# Substitutions in a minibinder against an archaeal helix-turn-helix regulator

The target is a helix-turn-helix transcriptional regulator from a Euryarchaeota archaeon.

Target sequence: MATRKAHATARRASGIGLPDSPEGSNGCQVGDLFHLLGKTHVLDILHVFTGEGSGPRRFVELQAQLSMSPNTLSDRLKDLVGAGLLSRTAYNEIPPRVDYEATAKAVDLQPVFLTLREWAEKHNLKPEPPKVVVAAG

Starting binder, 86 residues: SSLSPEVKKALRLGLAAMLAIIMAMQRGLSEKKAEEAFEALKEEMRDKYEELKDGMSDEELEAMRQMHRDIREFRRFIRDWFRERS

Predicted complex (target, then binder):
């Protein structure tokens, strides 16, 4: 039976990172996974695709919703596609249209993101008091 | 056999908390506060393990043990993260 395919959860929750290495490196892909997901905006982008009203999104829609520079958004989308968390579909249009959509691996992370927000709030993990930040829209 | 909803929820809590700590570290959480959050994670996961252990299958017990090993590695990740940035 296939385990869930979200990075940490779907593979086998028990195996989200490499087990201890005999090398004593204690190297584990947990650090690599968390490095990706901890990059600025990566989890925010994933939340768009795993939250309410999920579905394919174009670059300009993501940019408007997240108020992110085009270069940063492009880099994060490339990382997410490369990690298999988003899929990218290009359509033969003039000019070409590209849609991004959450993969099954990313959808399996949806309960994780909800729990993450609750846990962070419970333990006051915000770095400072809430700022007056107006998101686009 | 598969994991019960209760065990899946406990494993989700462990993963979610580790990600929450990472996000906070990226946004300026101090090493001291990151370690305090890590200790809270450990305590919550221990409580979940004690609550569920008598009803878990061998597969579920091994999944929980692997999560505890992953959490132990996560402490090392936190320490290394701050050393690389200090």
């Amino acid at each position: 039976m296939a385990t869930r395919k979200a990075h940490a959860t779907a593979r086998r929750a028990s195996g989200i990172g490499l087990p201890d290495s005999p090398e004593g490196s204690n190297g584990c892909q947990v650090g690599d996974l968390f490095h990706l997901l901890g990059k600025t905006h990566v989890l925010d982008i994933l939340h768009v695709f795993t939250g309410e009203g999920s579905g394919p999104r174009r670059f300009v829609e993501l940019q408007a919703q997240l108020s992110m520079s085009p270069n940063t958004l492009s880099d994060r989308l490339k990382d997410l596609v490369g990690a298999g968390l988003l899929s990218r579909t290009a359509y033969n249009e003039i000019p070409p249209r590209v849609d991004y959509e959450a993969t099954a691996k990313a959808v399996d992370l949806q309960p994780v993101f909800l729990t993450l927000r609750e846990w962070a709030e419970k333990h006051n993990l915000k770095p400072e008091p809430p700022k007056v930040v107006v998101a686009a829209g | 056999s598969s994991l019960s909803p209760e065990v899946k929820k406990a494993l989700r809590l462990g993963l979610a908390a580790m990600l929450a700590i990472i996000m906070a570290m990226q946004r300026g959480l101090s090493e001291k506060k990151a370690e305090e959050a890590f200790e809270a994670l450990k305590e919550e996961m221990r409580d979940k393990y004690e609550e569920l252990k008598d009803g878990m299958s061998d597969e579920e017990l091994e999944a929980m043990r692997q999560m505890h090993r992953d959490i132990r590695e996560f402490r090392r990740f936190i320490r290394d993260w701050f050393r690389e940035r200090s």

Binder helix 1 lies across a hydrophobic surface formed by target F34, L37, L43, V112 and L116. Helix 2 meets target W119, K122 and H123, while helix 3 reaches target F34 and the loop around I16. All structures here are predicted, and every binding outcome is inferred from them without any measurement.

Each mutant is built on the parent, the best design so far. Substituted positions always belong to the binder.

## Y to W at position 49

For the Y49W mutant, predicted affinity stays level with the parent's. The pose shifts, but neither ring at this helix 2 position makes a consistent target contact. The parent is kept.

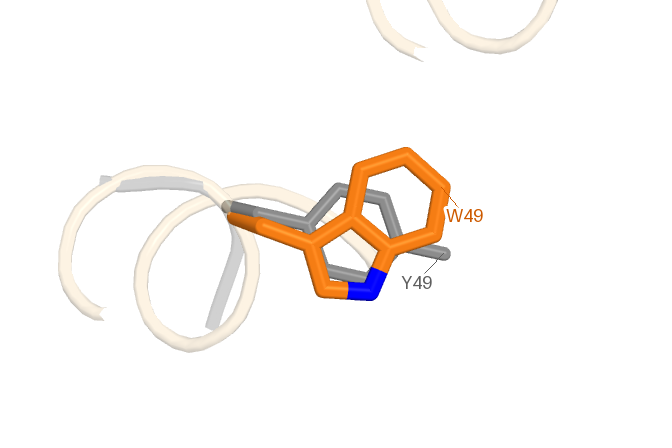
Y49W, with the old binder overlaid on the new pose, shows the old side chain in gray and the new in orange, while target residues, blue in close-ups, are too distant to appear. In every panel, a dashed line is a polar contact in that particular model; the discussion ignores those that don't recur across predictions.

## L to I at position 29

Here L29I keeps predicted binding steady. Both isomers rest against target L125 from a binder loop, suggesting that this contact tolerates either branching pattern. The parent stays.

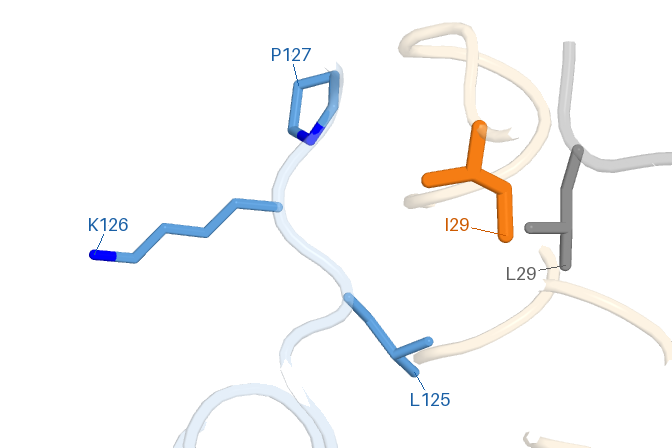
L29I beside target L125, K126 and P127.

## E to I at position 44

The binder with E44I is a far weaker predicted hit than the parent. E44, on helix 2, lies against target W119, hydrogen-bonds to W119 and H123, and forms a salt bridge with K122. The mutant has no reliable pose, probably because isoleucine can supply none of those polar interactions. E44 is retained.

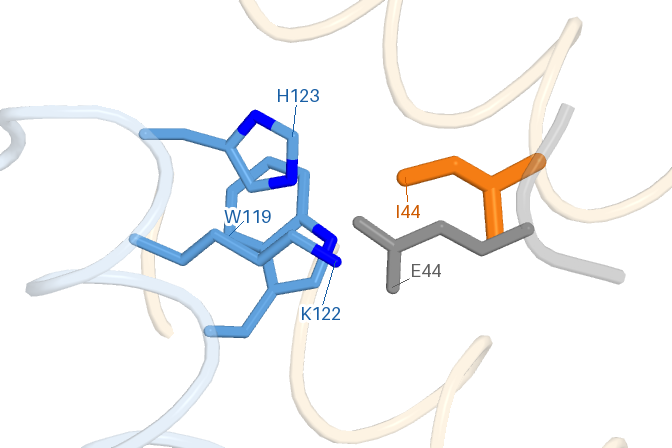
E44I with target W119, K122 and H123.

## A to H at position 16 and R to L at position 27

According to the prediction, the A16H/R27L mutant binds far worse than the parent and is dropped. In the parent, binder A16 sits against target T115 and L116, and binder R27 against target P127. The mutant cannot be placed with confidence. Histidine may crowd a space suited to a methyl group, but neither substitution is tested alone.

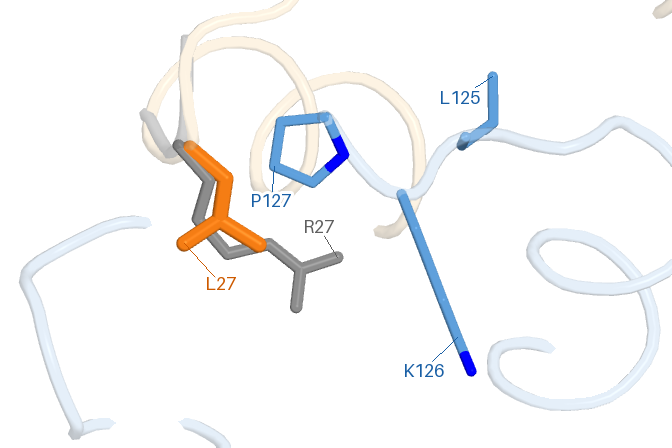
R27L, overlaid on the earlier pose, near target L125, K126 and P127.

## Y to W at position 49 and D to N at position 70

For the Y49W/D70N mutant, we'd expect stronger binding than the parent's. Position 49 still has no lasting target contact. On helix 3, D70 touches target I16 and hydrogen-bonds to its backbone, whereas N70 lies against target V30. The pose shifts: binder E73 also reaches V30, binder I22 moves from target F34 to L43, and binder Q66 leaves target G15.

Y49W alone is neutral, which points to D70N or to the combination. An uncharged amide may sit more comfortably beside valine than a carboxylate would. This mutant becomes the parent.

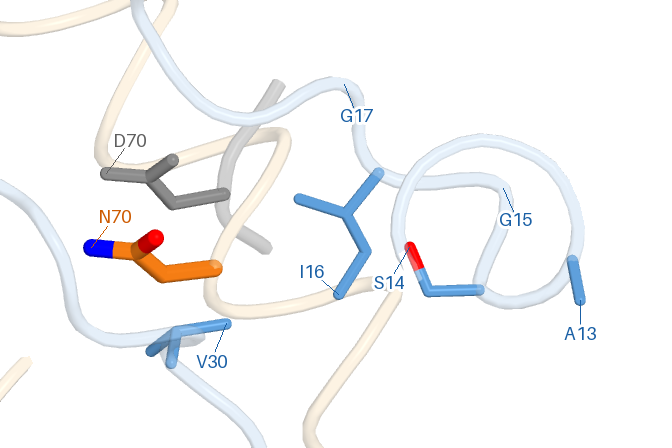
D70N with target V30 and the loop from A13 to G17.

## L to F at position 29 and F to Y at position 77

For the L29F/F77Y mutant, computed affinity declines. F29 keeps leucine's contact with target L125. Binder F77 touches target F34 and H35, but Y77 keeps only F34 in a shifted pose. Contacts gained along helix 1 apparently do not compensate. The cost could come from the new hydroxyl, the bulkier loop residue or both, and neither is kept.

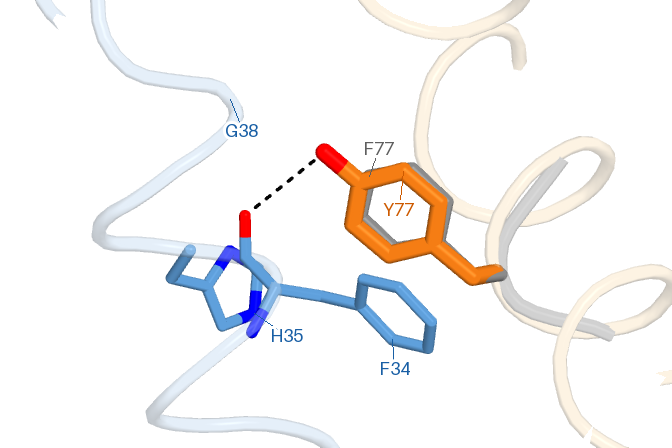
F77Y, with the old binder overlaid on the new pose, near target F34, H35 and G38.

## L to M at position 19

For the L19M mutant, predicted affinity rises relative to the parent. L19, on helix 1, contacts target L37, L43 and L116. M19 gives up L37, keeps the others and adds target V112 and F113. Its longer, unbranched side chain plausibly follows this hydrophobic pocket more closely. The mutant becomes the parent.

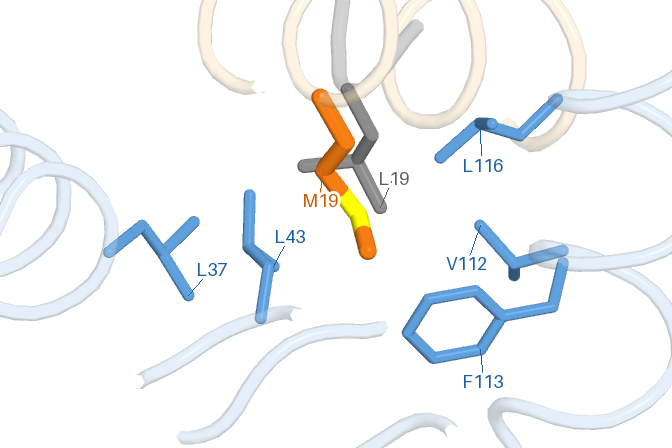
L19M among target L37, L43, V112, F113 and L116.

## A to I at position 40

Here A40I leaves modelled binding unchanged. A40 only grazes target W119 and H123, while I40 packs against both. However, binder A37 loses target W119 and binder E44 loses its salt bridge to target K122, so gains and losses may cancel. The parent stays.

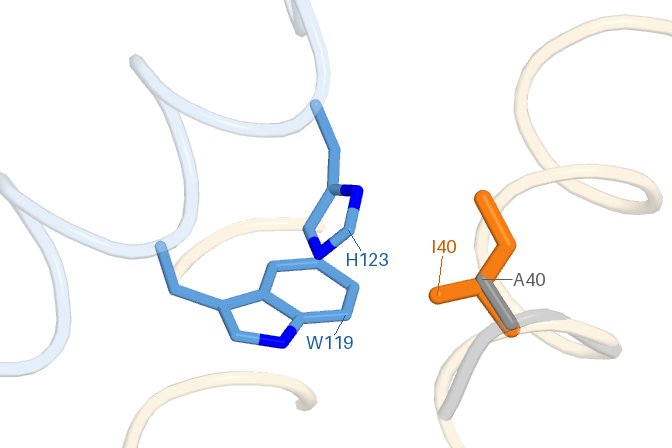
A40I beside target W119 and H123.

## S to Q at position 86

The binder with S86Q is predicted to be a hit comparable to the parent. Neither side chain at the C terminus engages the target consistently, and the substitution is set aside.

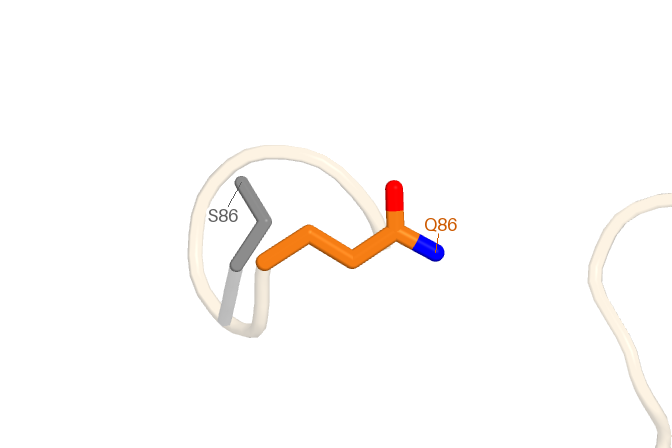
S86Q, with no target residue near enough to draw.

## A to E at position 20

According to the prediction, the A20E mutant binds far worse than the parent. A20 touches target L116, and E20 additionally reaches target W119, A120 and L125. These extra contacts put a charge among largely nonpolar groups, where shedding water is probably costly. Binder A24 and A37 also lose target L125 and W119, respectively. A20 is retained.

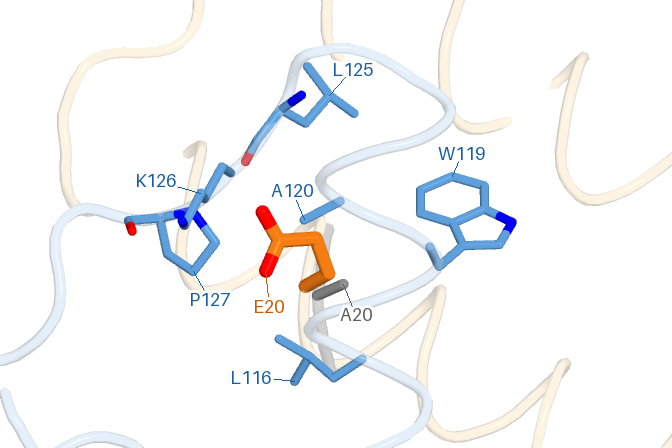
A20E among target L116, W119, A120 and L125.

## A to L at position 37

For the A37L mutant, we'd expect binding on par with the parent's. Leucine keeps alanine's contact with target W119 and adds H123 and L125. Meanwhile, binder L29 loses target L125 and binder L41 loses target W119, so the packing seems merely redistributed. The parent is unchanged.

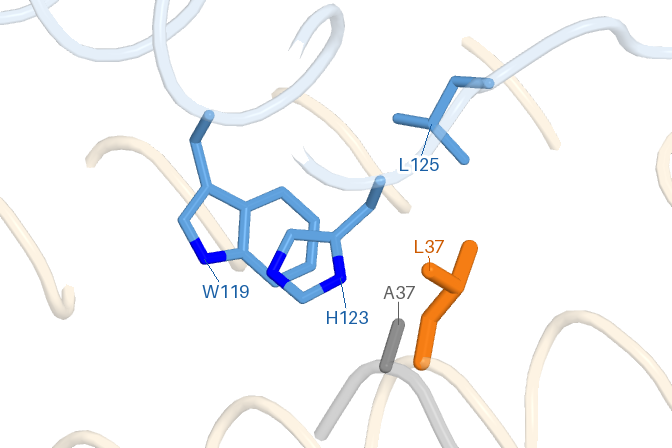
A37L with target W119, H123 and L125.

## A to N at position 17

For the A17N mutant, computed affinity declines sharply. A17 lies against target W119, and with asparagine no dependable pose emerges. The larger, polar side chain probably disrupts a close fit against the indole ring. The mutant is dropped.

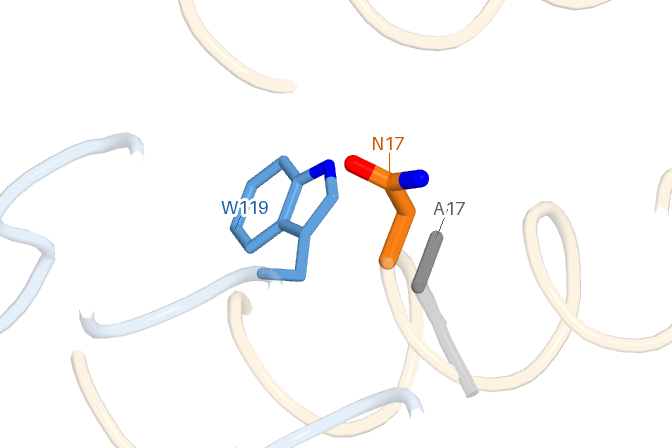
A17N beside target W119.

## R to L at position 46

For the R46L mutant, predicted affinity stays level with the parent's. Neither residue holds a target contact, and binder L29 parts from target L125 at no apparent cost. R46 is kept.

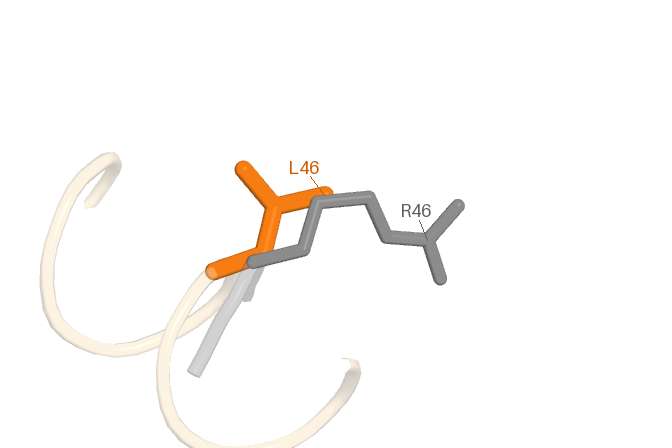
R46L, with no target residue within drawing range.

## M to K at position 23 and A to I at position 40

Here M23K and A40I together keep predicted binding steady. M23 packs against target L43 and L116, whereas K23 forms a salt bridge with target D44. Binder R27 loses its own bridge to D44, so one ion pair appears to replace another. I40 again meets target W119 and H123. Since A40I alone is neutral, lysine seems tolerated, but neither substitution is carried forward.

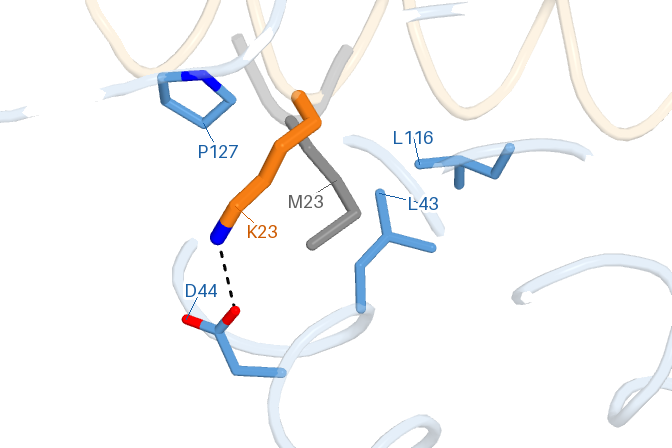
M23K with target L43, D44, L116 and P127.

## L to Q at position 11

The binder with L11Q is a comparable hit to the parent in the prediction. L11 has no stable target partner, while Q11 touches target G15, a contact probably too minor to matter. The parent stays.

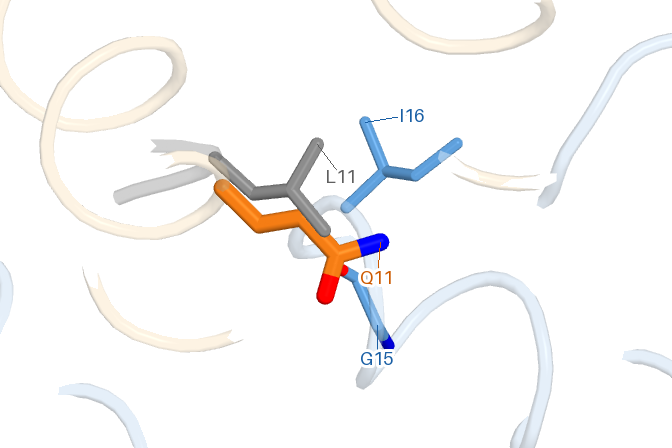
L11Q near target G15 and I16.

## E to A at position 62

According to the prediction, the E62A mutant binds no differently from the parent. The pose shifts, but this helix 3 position has no persistent target contact before or after. E62 is kept.

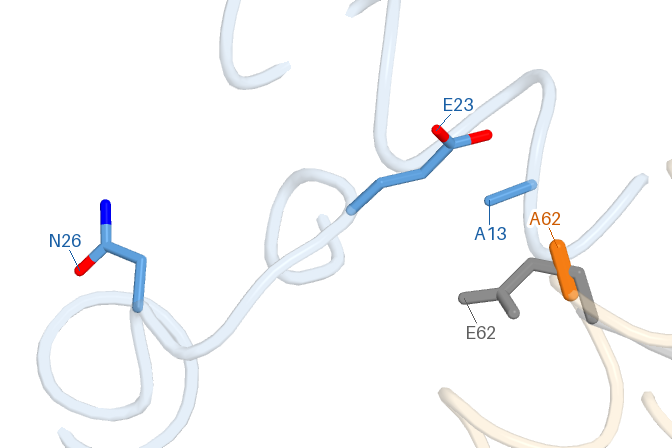
E62A with target A13, E23 and N26.

## The design with L19M, Y49W and D70N

The best design overall carries L19M, Y49W and D70N. It has a confidently modelled interface and is predicted to bind far better than the starting binder.

Final binder: SSLSPEVKKALRLGLAAMMAIIMAMQRGLSEKKAEEAFEALKEEMRDKWEELKDGMSDEELEAMRQMHRNIREFRRFIRDWFRERS

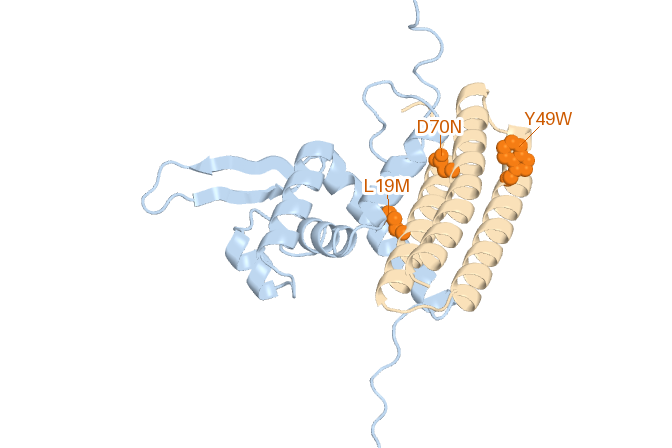
The whole final complex, with the target pale blue, the binder pale orange and side chains that differ from the start as orange spheres.

## What the target wants from a binder

The predictions favor a hydrophobic face on helix 1, with methionine preferred over leucine at position 19 to reach target L43, V112, F113 and L116. They favor alanine at 17 and 20, against target W119 and L116, and argue strongly against asparagine at 17 or glutamate at 20. Position 16 may also need to stay small, though that evidence comes from a double mutant.

On helix 2, the predictions favor glutamate at 44 as a polar partner for target W119, K122 and H123, with isoleucine to be avoided. On helix 3, they favor N70 beside target V30, tested only alongside binder W49. Binder F74 and F77 cover target F34, and combining F77Y with L29F is disfavored.

Larger hydrophobic residues at 37 or 40 bring no predicted gain, nor do single substitutions at positions without target contacts. Added contacts seem most useful when their chemistry matches the target surface and neighboring binder residues keep their own interactions.